Nanobody substitutions against a Micrococcales nuclear transport factor 2 family protein

The target is a nuclear transport factor 2 family protein from Micrococcales, or possibly one domain of it. Its site is a stretch of β-strands and neighbouring loops, mixing aromatic, aliphatic and charged side chains.

Target sequence: MSRPFSDAERVLLQRLASAAPDAGLLLAQVALAEHDGWWFEGSQSFDIATPDHAPEYFAGRLLSDGRQIGPGCSVRVDGAKPDSDANYIGEIFLWLRDGRLTAMEYYWVTDEMPDSLPRLDQLVD

Starting nanobody: EVQLVESGGGLVQTGGSLRLSCTASGSSISINSMGWYRQVPGTQYELVAGITVRGSIHYEDSVKGRFTISRDNAKNTLYLQMNSLKPEDTGMYYCAGLWSGTPDRSWGQGTQVTVSS

The two are predicted to dock like this:
């Protein structure tokens, strides 16, 4: 069952959407959409339920399986410092299908899975 | 299920080069975030290099500048060009999807890289 985004989730999604061309369309989707479940126990990746009446967004690369790649960021321990094993965490970005948000994926390369969503000061365009 | 086959390993001397290949079937490499991992027996699998579906590339510090990850979508193949090899690079190398969601990955056979003095 879907639920409203928490404040931290909404702020993060708005930040990712704002990096896109025509960000207003994605921001309108974020305003209408809901959290539709974590991918697994402890995951910081989640599905997004976006209503059929939300404005469509068709920018971004279309993959052969029908998914669209949305905007995203690198995630670091400290966004002001350069990439290194000690500083790099992974990447966080949005997925779409048929012009609507379907998921936020947060992947990591660190030994331990992140236990929280990144802060905005950890994100690098 | 995606089937991944690693190849291109072998025995080389310090300073040598190898190119590893990973050919996928059942799904396109271009629609997945992919990586090369390595394991020395008795250790955890470590990501050596990754390329995301968005095209972002990351390297482990110890291989940065020496290894290059790339993919050829027409051949559905992921590559790892390994230059300036060191004995510390010895291990079994695997290709797999990048971690973003599931802890119960099955590893394939891999390809052995052995770097001699």
């Amino acid at each position: 069952m879907s639920r409203p985004f928490s404040d931290a989730e909404r702020v993060l999604l708005q930040r990712l959407a704002s990096a896109a061309p025509d960000a207003g369309l994605l921001l309108a989707q974020v305003a209408l959409a809901e959290h539709d479940g974590w991918w697994f126990e402890g995951s910081q990746s989640f599905d997004i339920a976006t209503p059929d009446h939300a404005p469509e967004y068709f920018a971004g690369r279309l993959l052969s399986d029908g998914r669209q790649i949305g905007p995203g960021c690198s995630v670091r321990v400290d966004g002001a410092k350069p990439d290194s094993d000690a500083n790099y965490i992974g990447e966080i970005f949005l997925w779409l299908r048929d012009g609507r948000l379907t998921a936020m994926e947060y992947y990591w390369v660190t030994d331990e899975m992140p236990d929280s969503l990144p802060r905005l000061d950890q994100l690098v365009d | 299920e995606v089937q991944l086959v690693e190849s291109g390993g072998g025995l080389v001397q310090t300073g040598g080069s190898l190119r590893l290949s990973c050919t996928a079937s059942g799904s396109s490499i271009s629609i997945n975030s992919m990586g090369w991992y390595r394991q020395v027996p008795g250790t955890q699998y470590e990501l050596v290099a990754g390329i995301t579906v968005r095209g972002s590339i990351h390297y482990e510090d110890s291989v940065k500048g020496r290894f290059t990850i790339s993919r050829d979508n027409a051949k559905n193949t992921l590559y790892l060009q390994m230059n300036s090899l060191k004995p510390e690079d010895t291990g079994m190398y695997y290709c797999a999807g990048l971690w973003s969601g599931t802890p119960d990955r099955s590893w394939g056979q891999g390809t052995q890289v052995t770097v001699s003095s």

All structures and effects reported here are computed predictions, not measurements. Numbering is sequential along each chain rather than by an antibody scheme. Substituted residues belong to the binder, and the residues they touch belong to the target.

1. The variant has serine in place of Thr52 and isoleucine in place of Val53 in CDR2, plus arginine in place of Trp99 in CDR3. Thr52 hydrogen-bonds to Glu91, Val53 sits against Leu63, Ile69, Phe93 and Trp95, and Trp99 pairs its backbone with Trp108. Predicted binding improves, and this becomes the working design. Ser52 keeps the hydrogen bond, Ile53 keeps those hydrophobic neighbours except Leu63, and Arg99 retains the pairing while adding a bond to the Thr110 backbone. That bond or the larger aliphatic side chain may help, but neither is tested alone.

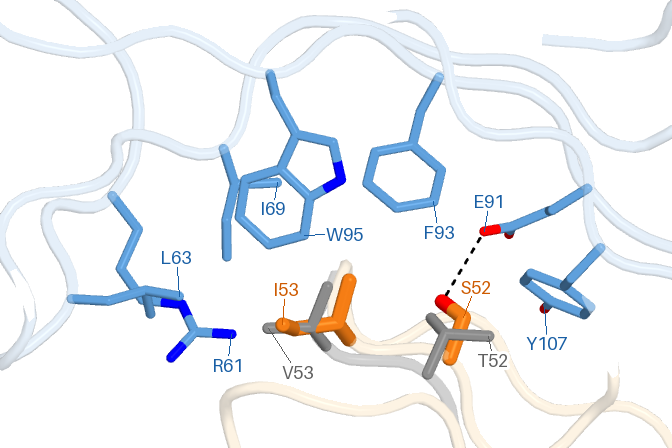
Isoleucine in place of Val53 and serine in place of Thr52 near Ile69, Glu91, Phe93 and Trp95, with old side chains gray, new ones orange and target residues blue. In every panel, a dashed line is a polar contact in that particular model; the text counts only contacts that most of the models share.

2. Arginine goes in place of Ser52, which bonds to Glu91, and isoleucine in place of CDR3 Pro103, which rests on Phe40. With these changes, the binder is predicted to bind much worse. Arg52 gains a salt bridge to Asp83 but loses the Glu91 hydrogen bond and Tyr107 contact, while Ile103 finds no stable partner. The new charge pair apparently cannot cover the losses.

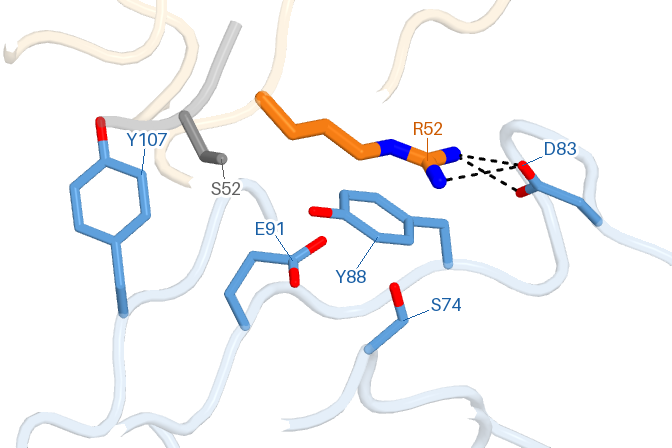
Arginine in place of Ser52, with target Asp83, Tyr88, Glu91 and Tyr107.

3. CDR3 takes isoleucine in place of Leu98 and leucine in place of Ser100. Leu98 lies against Tyr107 and Val109, and Ser100 hydrogen-bonds to Glu105. The modelled hold on the target is far weaker. Ile98 keeps only Tyr107, Leu100 merely grazes Trp39, and binder Arg99 loses its backbone pairing. Replacing a small hydroxyl with hydrophobic bulk beside a carboxylate may displace the loop.

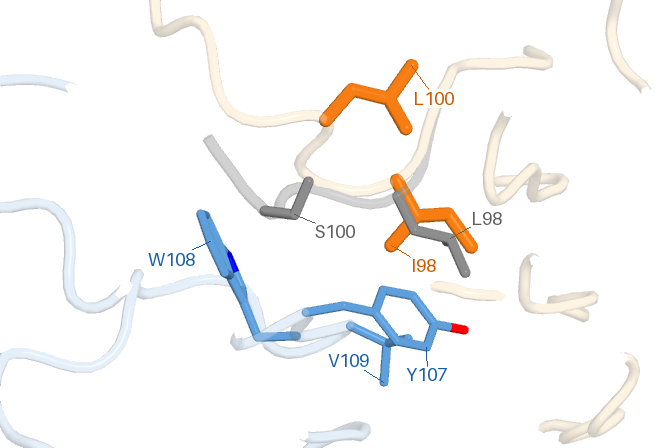
Leucine in place of Ser100 and isoleucine in place of Leu98 near target Tyr107, Trp108 and Val109, with the old binder overlaid on the new pose.

4. Histidine stands in place of Ile53, which contacts Ile69, Phe93 and Trp95 and bonds through its backbone to Arg61. The substitution is expected to lower affinity. His53 keeps the hydrophobic neighbours but loses the backbone bond, and binder Ser52 and Arg54 lose their hydrogen bonds to Glu91 and Gly72, respectively. A polar ring probably fits this greasy patch poorly and shifts CDR2.

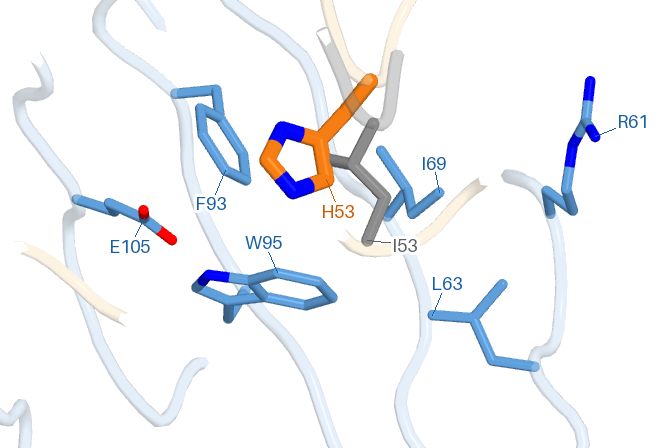
Histidine in place of Ile53, with target Arg61, Ile69, Phe93 and Trp95.

5. The variant combines phenylalanine in place of Ile53, serine in place of Arg99 and arginine in place of Pro103. The old residues touch the hydrophobic patch, Trp108 and Thr110, and Phe40, respectively. Binding is expected to fall sharply relative to the working design. Phe53 loses Trp95, Ser99 keeps only the backbone pairing, and Arg103 still reaches Phe40. Thinner packing is a plausible cause, though no single substitution can be blamed.

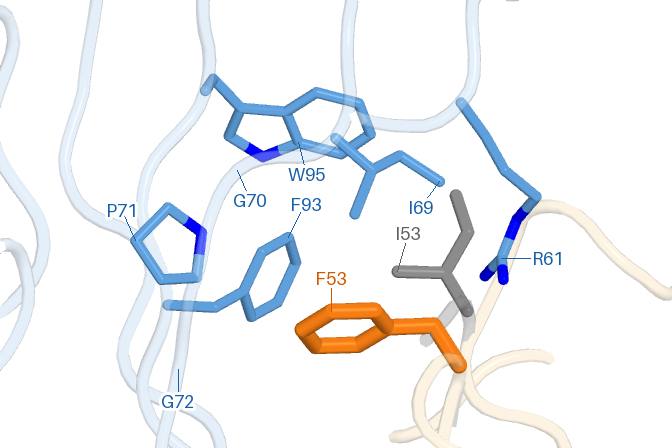
Phenylalanine in place of Ile53, with target Ile69, Phe93 and Trp95.

6. Glutamine goes in place of CDR1 Ser33, which touches Tyr107, and proline in place of CDR2 Arg54, which salt-bridges Glu91 and bonds to the Gly72 backbone. Predicted binding is essentially unchanged, and the working design stays. Gln33 keeps Tyr107, while Pro54 lies against Ile69, Glu91 and Phe93. Binder Arg99 loses its contacts as binder Arg105 bonds to the Trp108 backbone. The salt bridge thus seems dispensable here, perhaps because other contacts compensate.

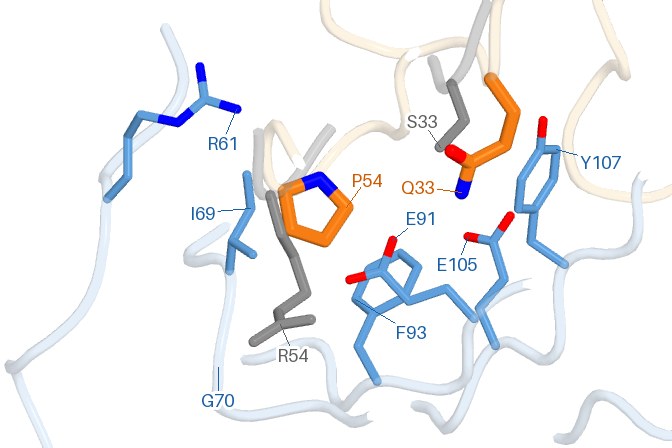
Proline in place of Arg54 and glutamine in place of Ser33, with target Ile69, Glu91, Phe93 and Tyr107.

7. The variant has aspartate in place of CDR1 Ile31, which only brushes Leu63, Asp65 and Arg67, and phenylalanine in place of Leu98, which contacts Tyr107 and Val109. If both are made, the binder should bind about equally well by prediction, so neither is kept. Asp31 meets Leu63 and hydrogen-bonds to Ser64, and Phe98 retains both partners. These contacts may offset the hydrogen bonds lost by binder Ser52 and His58.

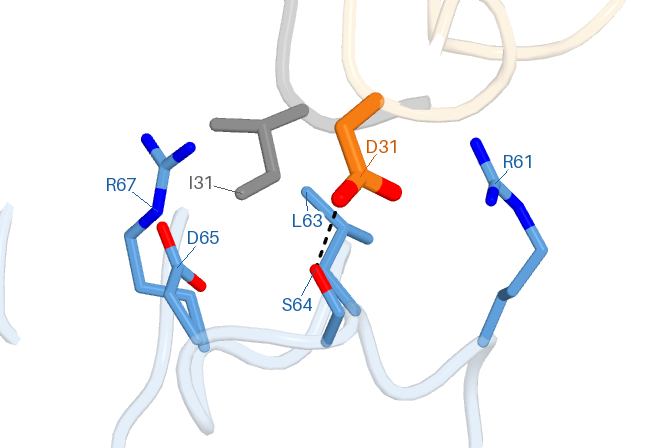
Aspartate in place of Ile31, with target Leu63, Ser64, Asp65 and Arg67.

8. Glycine goes in place of Pro103, whose ring rests on Phe40. The computed hold is weaker. Gly103 hardly reaches Phe40, and binder Arg99 loses its bond to Thr110. Proline probably supplies both a nonpolar surface and stiffness to CDR3.

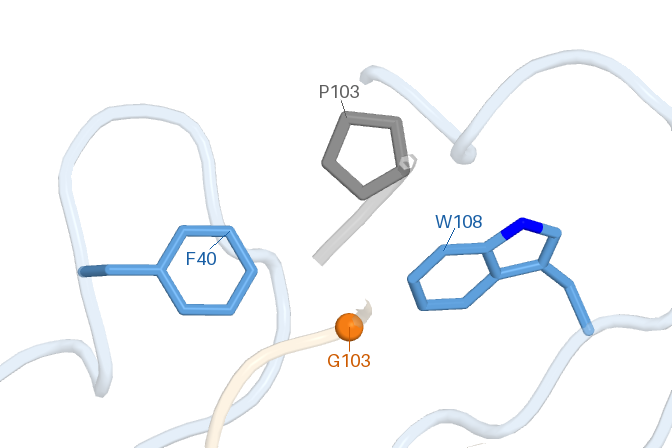
Glycine in place of Pro103 near target Phe40 and Trp108, with the old binder overlaid on the new pose.

9. CDR3 takes lysine in place of Leu98, tryptophan in place of Arg99 and serine in place of Thr102. Leu98 touches Tyr107 and Val109, Arg99 bonds to Trp108 and Thr110, and Thr102 skims Phe40 and Trp108. The combination is expected to leave affinity about level and is not adopted. Lys98 lies along Tyr107 and Trp108, Trp99 has no persistent contact, and Ser102 skims Phe40. Lysine's long aliphatic stem may partly replace the lost packing.

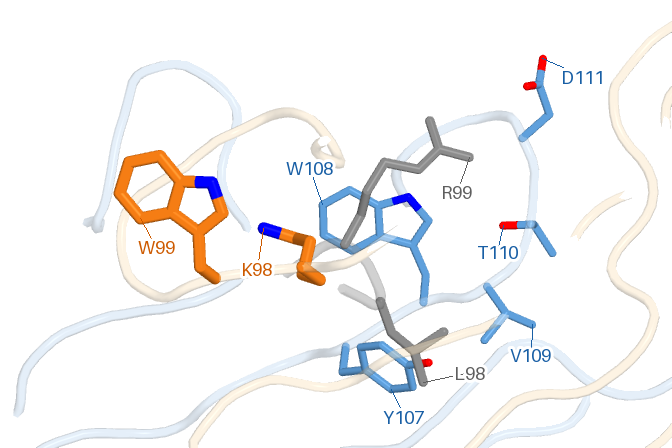
Lysine in place of Leu98 and tryptophan in place of Arg99, with target Tyr107, Trp108, Val109 and Thr110.

10. Glycine stands in place of Ser33, which touches Tyr107, and lysine in place of Arg54, which engages Ile69, Gly72, Glu91 and Phe93. Binding is expected to drop far below that of the working design. Gly33 loses its contact, Lys54 makes only glancing ones, and binder Ser52 lets go of Glu91 and Tyr107. Positive charge alone apparently does not preserve this region, whereas the level variant with Gln33 and Pro54 retains packing at both positions.

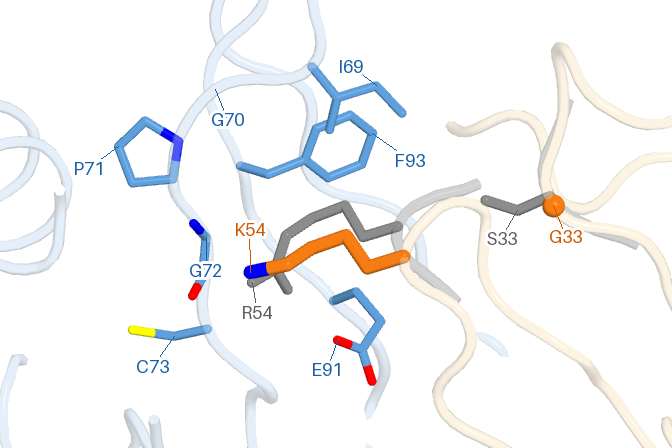
Lysine in place of Arg54 and glycine in place of Ser33, with target Ile69, Gly72, Glu91 and Phe93.

11. The variant has histidine in place of Arg54, alanine in place of Ser100 and glutamate in place of Pro103, whose partners include Glu91, Glu105 and Phe40, respectively. Predicted binding deteriorates greatly. His54 keeps Ile69 and Phe93 and bonds to the Gly70 backbone, but Ala100 and Glu103 have no lasting contacts. Binder framework residue Asp61 also releases Asp85. The cost is probably spread across several losses.

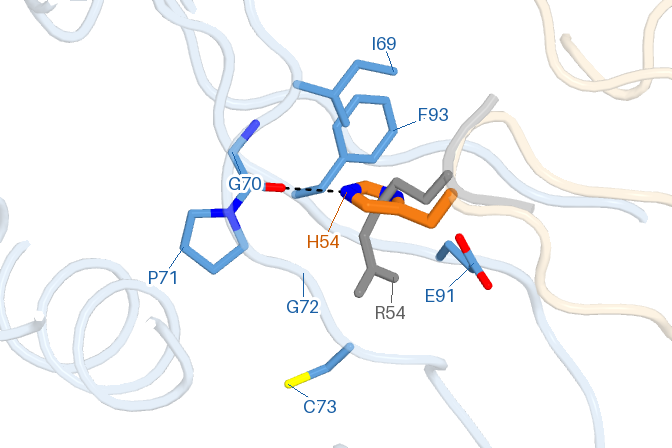
Histidine in place of Arg54, with target Ile69, Gly70, Glu91 and Phe93.

12. The sole substitution is serine in place of Thr102, which lightly touches Phe40 and Trp108. With it, the binder is predicted to bind better, and this becomes the working design. Ser102 makes the same faint contacts, so they do not explain the gain.

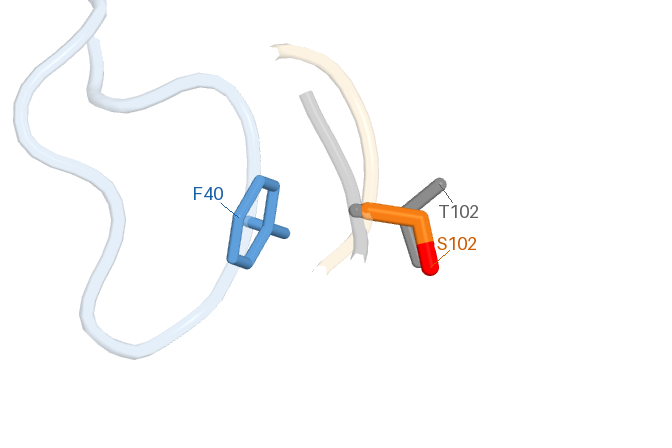
Serine in place of Thr102, with target Phe40.

13. Tyrosine goes in place of Ser100, which bonds to Glu105 and touches Tyr107. The modelled hold is weaker. Tyr100 instead meets Trp39, Arg67 and Trp95, while binder Arg99 loses Trp108. Like leucine and alanine here, tyrosine forfeits the Glu105 bond, suggesting that this spot suits a short hydroxyl side chain.

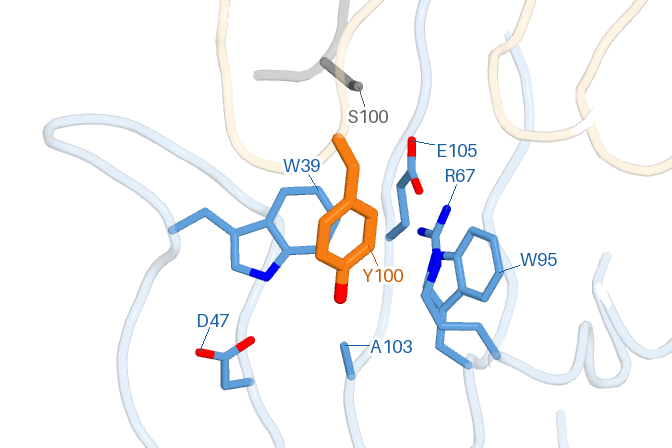
Tyrosine in place of Ser100 near target Trp39, Arg67, Trp95 and Glu105, with the old binder overlaid on the new pose.

14. Tryptophan stands in place of Ser102, which grazes Phe40 and Trp108. This is expected to lower affinity greatly. Trp102 only grazes Phe40, a change too small to explain the drop. The order of serine, threonine and tryptophan suggests that the loop prefers a small residue here.

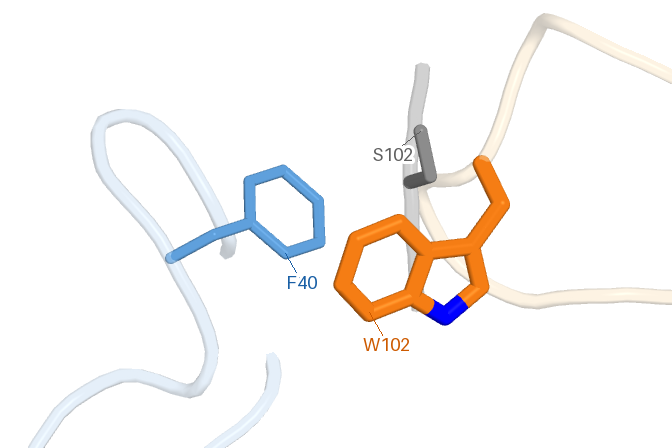
Tryptophan in place of Ser102, with target Phe40.

15. The variant has phenylalanine in place of Ile31 and alanine in place of CDR3 Gly101. In the current model, Ile31 contacts Leu63 and Asp65 and bonds through its backbone to Arg67, while Gly101 skims Trp39 and Phe40. Binding is expected to increase, and this becomes the working design. Phe31 keeps Leu63 and Asp65 without the backbone bond, Ala101 settles against Trp39, and binder Leu98 regains Val109. Added nonpolar packing probably helps, though the two contributions cannot be separated.

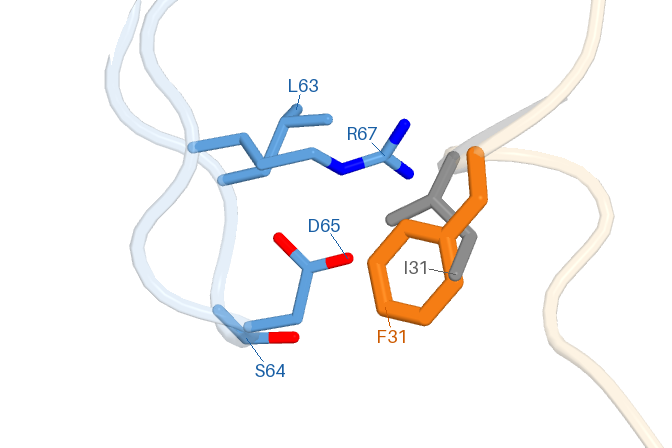
Phenylalanine in place of Ile31, with target Leu63, Ser64, Asp65 and Arg67.

16. Valine goes in place of CDR1 Ser30, tyrosine in place of Arg54 and asparagine in place of CDR2 His58. Ser30 brushes Leu63, Arg54 salt-bridges Glu91, and His58 bonds to Asp83 and rests on Tyr88. Predicted binding deteriorates greatly. The complex has no reliable modelled arrangement, so new contacts and a cause cannot be assigned.

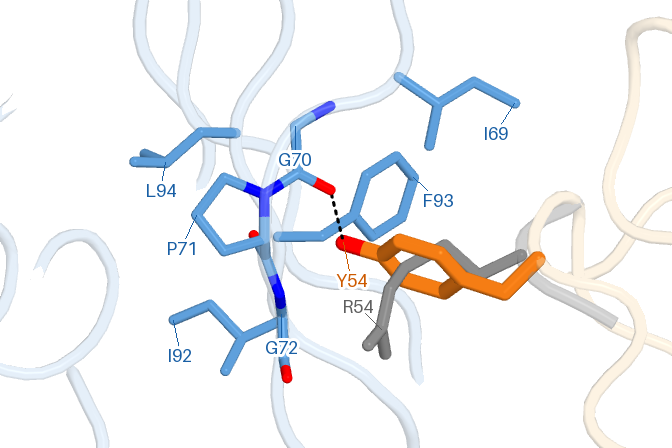
Tyrosine in place of Arg54, with target Ile69, Gly70, Gly72 and Phe93.

The best design is variant 15, which carries Phe31, Ser52, Ile53, Arg99, Ala101 and Ser102. It is predicted to bind far better than the start, with a confidently modelled interface.

Final nanobody: EVQLVESGGGLVQTGGSLRLSCTASGSSISFNSMGWYRQVPGTQYELVAGISIRGSIHYEDSVKGRFTISRDNAKNTLYLQMNSLKPEDTGMYYCAGLRSASPDRSWGQGTQVTVSS

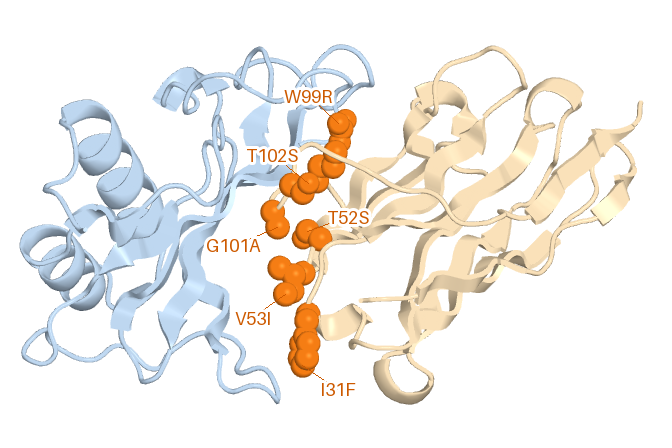
The final complex, with the target pale blue, the binder pale orange and side chains differing from the start as orange spheres.

The predictions favor an interface carried mainly by CDR2 and CDR3. In CDR2, they favor a small hydroxyl at position 52 for target Glu91 and a branched aliphatic residue at 53 for target Ile69, Phe93 and Trp95. Arginine at 54 supplies both packing and a salt bridge, although proline is tolerated alongside Gln33.

In CDR3, they favor serine at 100 for target Glu105, a small residue at 102 and proline at 103 against target Phe40. Positions 98 and 99, along target Tyr107 to Thr110, appear more flexible in what they accept. Phenylalanine at 31 and alanine at 101 are favored as a pair.

The clearest things to avoid are histidine at 53, tyrosine at 100, tryptophan at 102 and glycine at 103, each of which lowers predicted binding on its own.